How does an antibody grip a surface where greasy side chains sit beside charged ones? Burying hydrocarbon is favorable, but stripping water from a charge is costly unless a partner compensates. That is the problem posed by this largely helical, acid-rich site on a nuclear transport factor 2 family protein from Planococcus.

Target sequence: MANVNSEKFFKEMNVAFVIGDLDFIEKHIADDVVWKMEGEETIEGKQQFLDYVGSMDSDHDVKVTIDHVRSDGLHATVTGKMTIDDKKGLVKSYSYQDIYEMDREEAGKIVSLTSTTQEES

Starting antibody Fv: VH: QVQLVQSGAEVKKPGSSVKVSCKASGGTSSSFLFSWVRQAPGQGLEYLGYIISEHGSTNYNEKFKGRVTITADKSTSTAYMELSSLRSEDTAVYYCARVDLSDYLMGNIKAVWGQGTMVTVSS VL: DVVMTQSPLSLPVTLGQPASISCRSSQSRNAHNLKNYLNWFQQRPGQSPRRLIYKASNRDSGVPDRFSGSGSGTDFTLKISRVEAEDVGVYYCMQRFHLPHTFGQGTKLEIK

In silico complex, binder last:
């Protein structure tokens, strides 16, 4: 059975992104955190990470779900679905994968996040 | 349409406790965030805390340190707020608000509010 | 705690005239994007609060287009282009970028 505390942590992190709990996010990312997004410039550093999260201005409605969380303590993979509605009649669906790297096996901070998406037909 | 129904008005003595319930009807998700906010007569709104029903995680406003306990019963879609060591300044309408975490938009957190529960603290 | 300061606290308005309410945050976490965490609420007499605006400028569903929000940095504004009788109530700004979440003092809108 996967580490329940690790799975609970990534569910809590997902809620923090959804509700905009920047205090929770800041507390659990490393000062030198790196966020790699496929096809995007890499975000480096805690302040830039938080600025990016807080700077998302979306005229789109985005719905995110988690399908799977798997963690070995130092690495975690979160997969799920994302639906983006442009409010003009175009709705696109994506599957996503987030790969987390932690600085230690328990009660760690995120040092790397790699995000990829694949559009679904 | 989701509705939140709160328990009825309470009259309490100083030093006692009150527990207010907030039951949600409708909706399709087992993952909810319940927030509690109060409003003293003629005053503005004040945040007390929240609970995430799925895993029981809570956040409390430190102003109420140790006096507020928020719980949830996921099977009945009901949240509870208990305030202990009541003082006259705790007289207020207590509101719950609920967010469906499976039907949310990033950055757009829709909440449904309960009708409010008047708690009066007097001798 | 983040202090949200509203002005004015009392706002008598003639029917059909515009109204404007300001809200200032004592802190900025991310000056560009504080607006993503700024909500406006309306509380009609005897009712629970209702969200009007999220992300500083986005109207909630069912909110008339005479309501608009704007602002950036630490300064935000709610405007009503033409006040109607149903708009009577108290308006609150709220920040959710820092815990505890905090509300402005409220602005009581009345028809004069």
């Amino acid at each position: 059975m996967a580490n329940v505390n690790s799975e609970k942590f990534f569910k809590e992190m997902n809620v923090a992104f959804v509700i905009g709990d920047l205090d929770f996010i800041e507390k659990h990312i490393a000062d030198d955190v790196v966020w790699k997004m496929e096809g995007e410039e890499t975000i480096e550093g805690k302040q830039q990470f938080l600025d990016y999260v807080g700077s998302m201005d979306s005229d789109h409605d985005v719905k995110v779900t988690i399908d799977h969380v798997r963690s070995d303590g130092l690495h975690a993979t979160v997969t799920g679905k994302m639906t983006i509605d442009d409010k003009k009649g175009l709705v696109k669906s994506y599957s996503y994968q987030d790969i987390y790297e932690m600085d230690r096996e328990e009660a760690g901070k995120i040092v790397s996040l790699t995000s990829t998406t694949q559009e679904e037909s | 349409q989701v509705q939140l129904v709160q328990s009825g008005a309470e009259v309490k003595k100083p030093g006692s406790s009150v527990k207010v319930s907030c039951k949600a009807s409708g909706g399709t998700s087992s993952s909810f965030l319940f927030s509690w906010v109060r409003q003293a007569p003629g005053q503005g709104l004040e945040y007390l805390g929240y609970i995430i029903s799925e895993h029981g995680s809570t956040n409390y406003n430190e102003k109420f340190k140790g006096r507020v306990t928020i719980t949830a019963d996921k099977s009945t879609s009901t949240a509870y707020m208990e305030l202990s060591s009541l003082r006259s300044e705790d007289t207020a309408v207590y509101y719950c608000a609920r967010v469906d975490l499976s039907d949310y938009l990033m950055g757009n957190i829709k909440a449904v509010w309960g009708q409010g529960t008047m708690v009066t603290v007097s001798s | 705690d983040v202090v949200m300061t509203q002005s004015p606290l009392s706002l008598p308005v003639t029917l059909g005239q515009p109204a404007s309410i300001s809200c200032r945050s004592s802190q900025s976490r991310n000056a560009h994007n504080l607006k993503n965490y700024l909500n406006w609420f309306q509380q009609r007499p005897g009712q629970s609060p209702r969200r009007l605006i999220y992300k500083a400028s986005n109207r909630d569903s069912g909110v008339p287009d005479r309501f608009s929000g704007s602002g950036s940095g630490t300064d935000f504004t709610l405007k009503i282009s033409r006040v109607e009788a149903e708009d009577v109530g108290v308006y609150y700004c709220m920040q959710r970028f820092h815990l505890p979440h905090t509300f402005g003092q409220g602005t009581k809108l009345e028809i004069k």

All structures here are computer models, and every effect on binding is predicted from them rather than measured. Antibody residues are marked heavy or light, and unmarked residues belong to the target. Numbering runs sequentially along each chain. Each candidate is compared with the parent sequence, the best design up to that point.

The first candidate changes heavy leucine 101 to tryptophan and light leucine 99 to glycine. The former rests against Val15, while the latter hydrogen-bonds to Asp23 through its backbone. The pair comes out behind in the prediction. Neither new residue can be placed reliably, so the cause remains open.

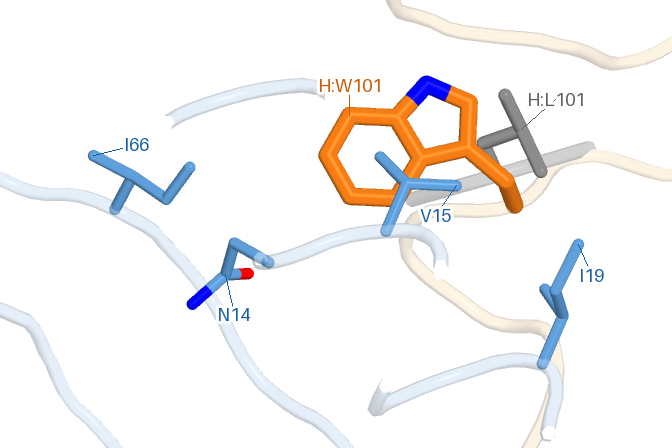
Heavy leucine 101 to tryptophan near Val15 and Ile19, with the old side chain gray, the new one orange and target residues blue. Dashes in these pictures mark polar contacts in a single prediction; the discussion ignores those that don't recur across predictions.

Next comes heavy leucine 33 to histidine, in CDR-H1, where the leucine lies against Ile19. Predicted affinity falls sharply. The new geometry is uncertain, but a polar ring may be a poor partner for that hydrocarbon side chain.

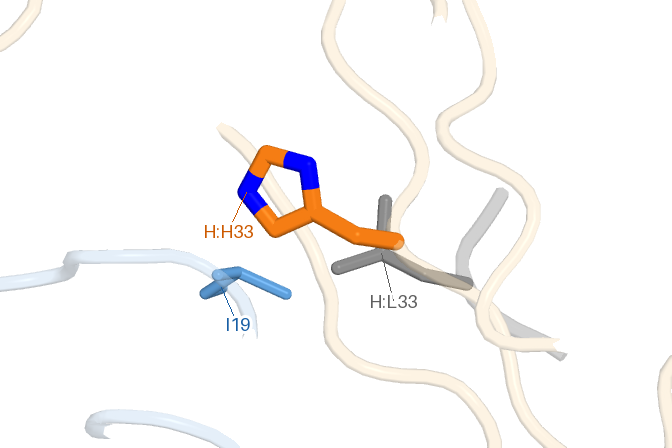
Heavy leucine 33 to histidine beside Ile19.

In CDR-H2, heavy tyrosine 50 to histidine replaces a hydrogen-bond partner of Asp21. The mutation is predicted to be tolerated. Histidine makes no lasting contact, suggesting that this bond contributes little. A tie leaves the parent sequence unchanged.

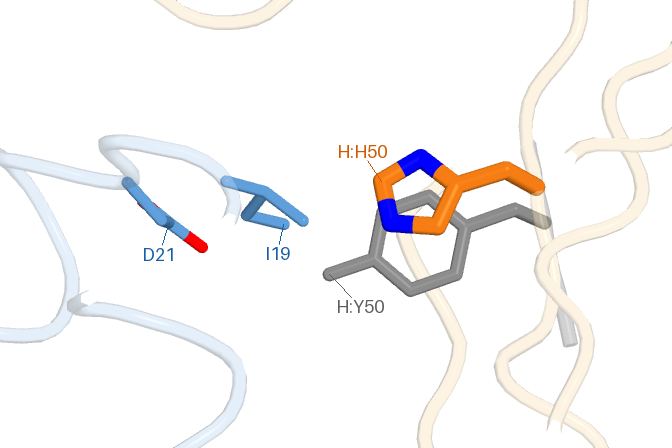
Heavy tyrosine 50 to histidine near Ile19 and Asp21.

Heavy glutamate 54 to aspartate shortens a side chain that forms a salt bridge with Lys11. The candidate scores level with the parent sequence. Aspartate hardly reaches the lysine, and heavy Tyr50 loses its bond to Asp21. Water may compete well enough to make the bridge dispensable.

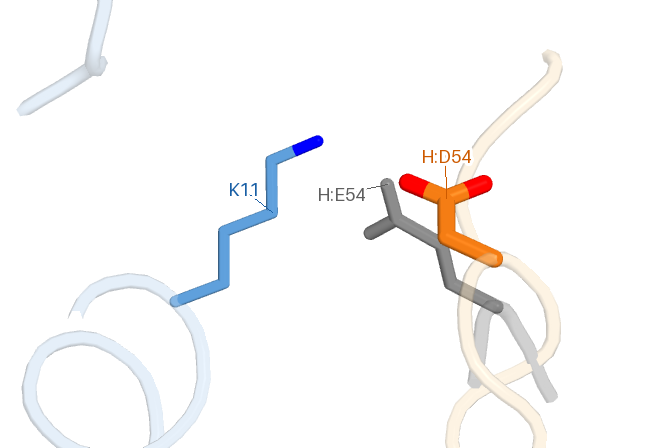
Heavy glutamate 54 to aspartate beside Lys11.

Now take light asparagine 30 to glutamate with light leucine 99 to aspartate. The asparagine bonds to the backbone of Asp51, and the leucine's backbone to Asp23. Together the mutations are predicted to destabilize the complex. No dependable pose emerges, though adding acids near acids could cause repulsion.

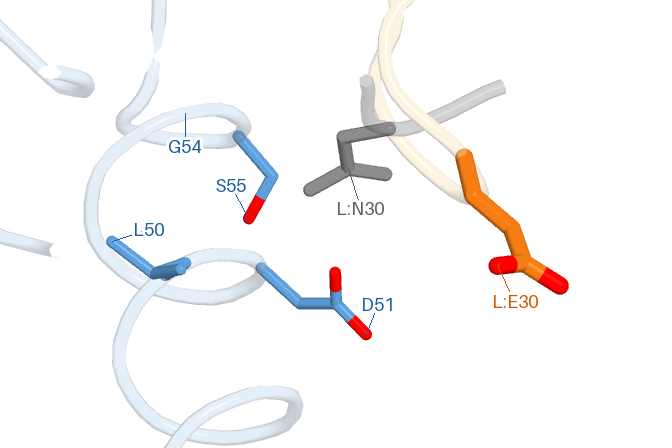
Light asparagine 30 to glutamate near Asp51 and Gly54.

Heavy isoleucine 109 to leucine is paired with light phenylalanine 97 to leucine. The isoleucine contacts Ile19, while the phenylalanine only grazes Gly20 and Leu22. This candidate comes out ahead in the prediction and becomes the parent sequence. Heavy Leu109 stays on Ile19, light Leu97 settles against Leu22, and heavy Met106 gains Val18. Better nonpolar fit may outweigh contacts lost at Lys11, Val15 and Asp23, but neither mutation can claim the credit alone.

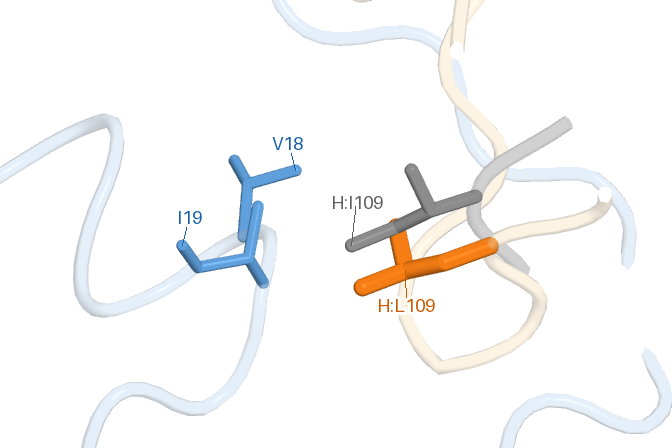
Heavy isoleucine 109 to leucine beside Val18 and Ile19.

Consider heavy glycine 107 to serine with light arginine 96 to histidine. The glycine brushes Val18, and the arginine bonds to the backbone of Ile19. Predicted affinity holds about steady. Serine just reaches Asp57 and histidine loses the bond, perhaps offset by new contacts from heavy Leu105 and heavy Met106.

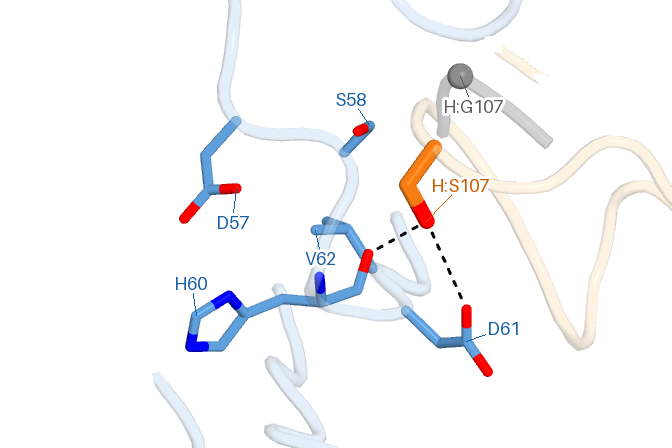
Heavy glycine 107 to serine near Asp57, Ser58 and His60.

Another candidate combines heavy leucine 109 to valine, at the Ile19 contact, with light asparagine 33 to aspartate, which alters the CDR-L1 residue lying against Gly54. It scores below the parent sequence. Valine still meets Ile19, but aspartate brings negative charge close to Asp51, making repulsion a plausible cause.

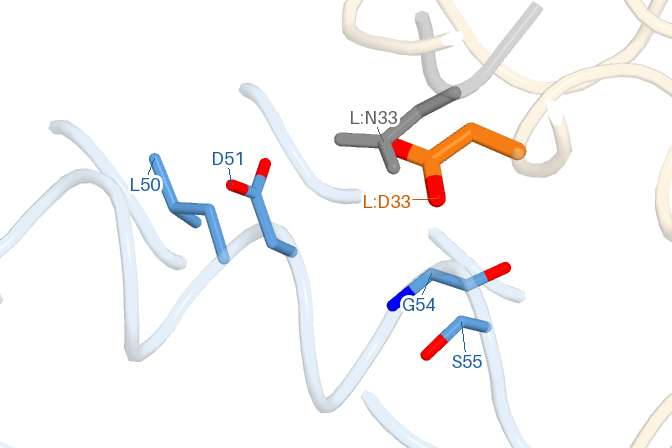
Light asparagine 33 to aspartate near Asp51 and Gly54.

At the same Gly54 contact, light asparagine 33 to leucine is tried alone. Predicted affinity rises greatly, and the mutation is carried forward. Leucine covers both Asp51 and Gly54, while heavy Ser57 gains packing against Glu12. Glycine leaves the helix backbone exposed, and a branched nonpolar side chain probably fills the space above it well.

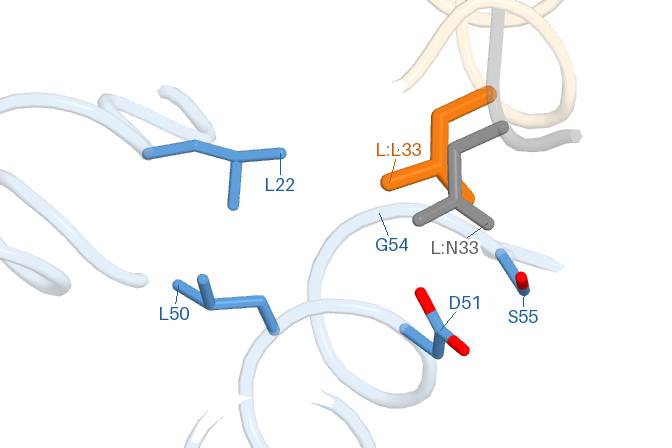
Light asparagine 33 to leucine near Leu22, Asp51 and Gly54.

Heavy methionine 106 to valine comes with light tyrosine 37 to valine. The methionine touches Met56 and Val62; the tyrosine lies across Gly20, Leu22 and Gly54 and bonds to the Gly20 backbone. The combination is predicted to be severely damaging. Heavy Val106 keeps only Val62, and light Val37 has no stable contact. Both replacements may simply be too short.

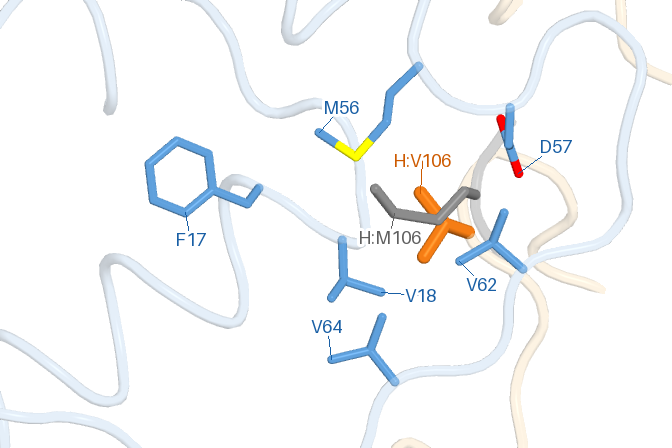
Heavy methionine 106 to valine near Val18, Met56 and Val62.

The next pair is heavy histidine 55 to phenylalanine and light leucine 33 to glutamine. The histidine sits against Lys8, Lys11 and Glu12, and the leucine against Asp51 and Gly54. This candidate scores far below the parent sequence. Phenylalanine trades Glu12 for Val15, and glutamine bonds to the backbone of Leu50 and Asp51. Elsewhere, heavy Leu33 leaves Ile19 and light Tyr37 loses its Gly20 bond. The new hydrogen bonds may not repay the cost of burying an amide.

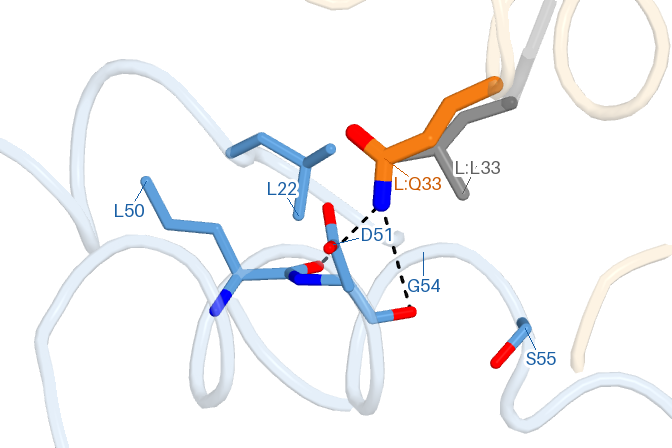
Light leucine 33 to glutamine near Leu50, Asp51 and Gly54.

Heavy histidine 55 to phenylalanine appears again, on the same helical patch, now with light leucine 99 to histidine at the backbone bond to Asp23. The pair is predicted to stabilize the complex, and both mutations enter the parent sequence. Phenylalanine spans Lys8, Lys11, Glu12 and Val15, and its backbone bonds to Lys8. Light His99 keeps the backbone bond, touches Asp21 and Asp23, and adds a hydrogen bond to Asp21, although heavy Leu33 again leaves Ile19. Broader contact at either position could explain the gain, and glutamine now looks the likelier culprit in the previous candidate.

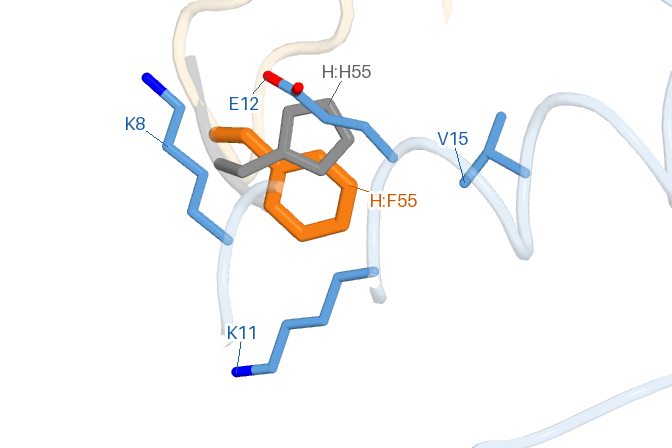
Heavy histidine 55 to phenylalanine beside Lys8, Lys11, Glu12 and Val15.

Light leucine 33 to glycine revisits the contact with Asp51 and Gly54. The result is a steep fall in predicted affinity. Glycine merely skims Gly54 and Ser55, and neighboring light His32 lets go of Asp51. New bonds from light Tyr54 to Asp61 and Lys87 apparently cannot replace the lost packing.

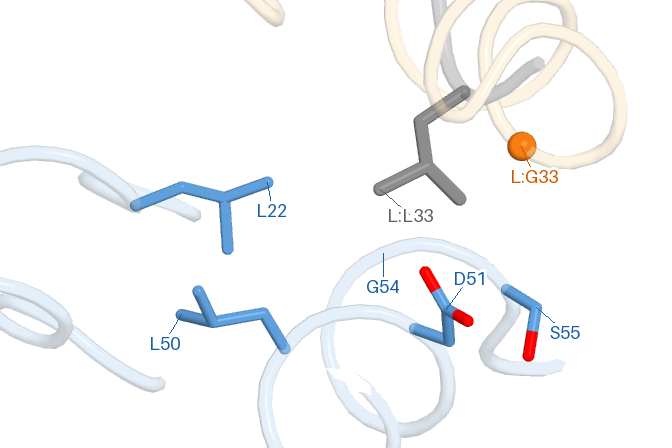
Light leucine 33 to glycine near Asp51, Gly54 and Ser55.

Light arginine 29 to asparagine is combined with light tyrosine 37 to threonine. The arginine forms a salt bridge with Glu26, while the tyrosine covers Gly20, Leu22 and Gly54. In the prediction, this candidate comes out far behind. Neither replacement holds a contact, so either loss or both may be responsible.

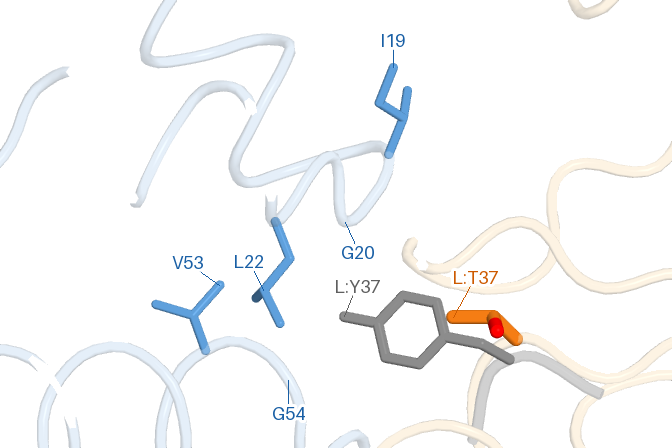
Light tyrosine 37 to threonine near Gly20, Leu22 and Gly54.

Heavy leucine 105 to threonine and light histidine 99 to lysine both face acids: the leucine touches Asp61, and the histidine Asp21 and Asp23. Predicted affinity hardly moves. Threonine adds a hydrogen bond to Asp61, while lysine forms a salt bridge with Asp21 and retains the backbone bond to Asp23. These look like even exchanges.

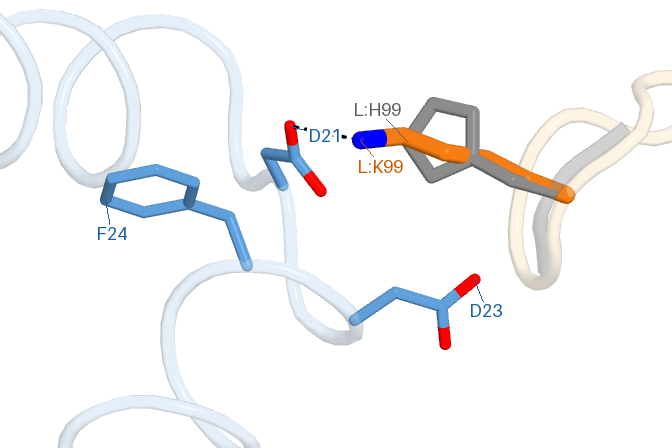
Light histidine 99 to lysine near Asp21, Asp23 and Phe24.

Heavy glycine 107 to asparagine accompanies light tyrosine 37 to glutamate. The glycine now has no regular partner, and the tyrosine still spans Gly20, Leu22 and Gly54. The pair is predicted to be damaging. Asparagine only brushes the loop around Ser58, and glutamate scarcely meets Ile19 and Gly20. Loss of the ring's broad contact is a likely cause.

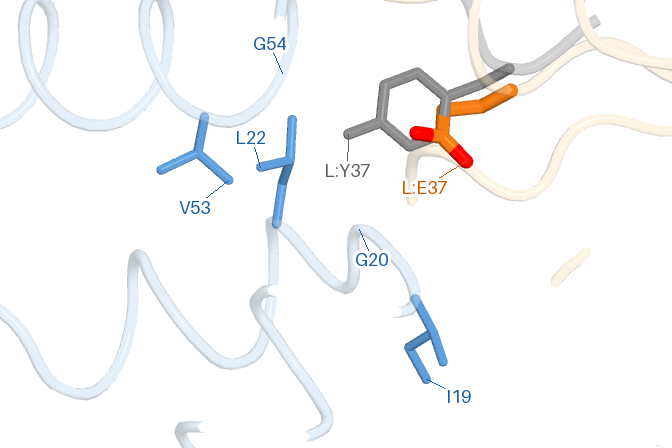
Light tyrosine 37 to glutamate near Ile19, Gly20 and Leu22.

Light histidine 99 to lysine is then made alone, opposite Asp21 and Asp23. It scores about the same as the parent sequence and is not kept. The salt bridge and backbone bond recur, while heavy Phe55 loses packing against Lys8. Either side chain seems to suit Asp21, which also implies that heavy Thr105 is roughly neutral.

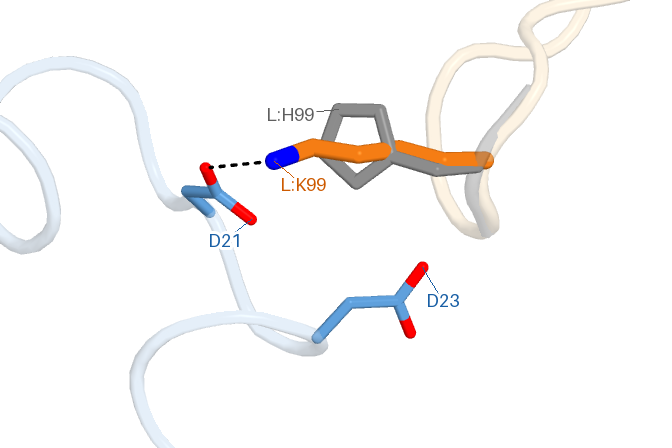
Light histidine 99 to lysine beside Asp21 and Asp23.

The best design overall carries heavy Phe55, heavy Leu109, light Leu33, light Leu97 and light His99. It scores far above the start, and its interface is modelled with confidence.

Final sequence: VH: QVQLVQSGAEVKKPGSSVKVSCKASGGTSSSFLFSWVRQAPGQGLEYLGYIISEFGSTNYNEKFKGRVTITADKSTSTAYMELSSLRSEDTAVYYCARVDLSDYLMGNLKAVWGQGTMVTVSS VL: DVVMTQSPLSLPVTLGQPASISCRSSQSRNAHLLKNYLNWFQQRPGQSPRRLIYKASNRDSGVPDRFSGSGSGTDFTLKISRVEAEDVGVYYCMQRLHHPHTFGQGTKLEIK

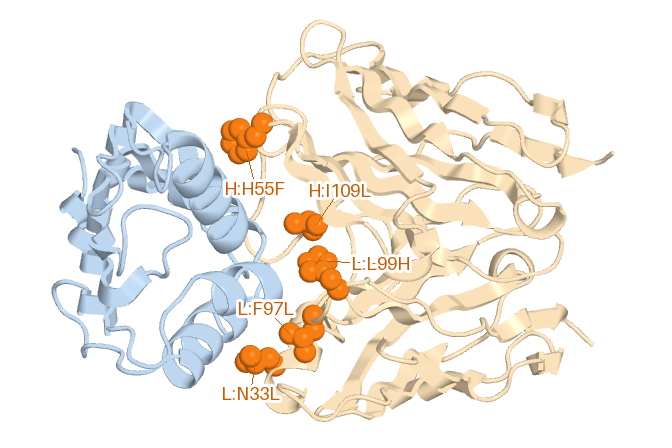
The final complex, with the target pale blue, the antibody pale orange and side chains that differ from the start as orange spheres.

The predictions favor nonpolar coverage of this site, with polar partners for its acids. The clearest preference is leucine at light 33, over Asp51 and Gly54. Tyrosine appears to belong at light 37, across Gly20 and Leu22, although all its replacements come with a second mutation. Leucines at heavy 109 and light 97, against Ile19 and Leu22, are favored as a pair. So are phenylalanine at heavy 55, along the helix from Lys8 to Val15, and histidine at light 99, where lysine serves Asp21 about equally well.

The polar contacts of heavy 50, heavy 54 and light 96 appear more negotiable. The predictions argue against histidine at heavy 33, a polar or missing side chain at light 33 and removal of the ring at light 37. More tentatively, they disfavor added negative charge near Asp23 or Asp51.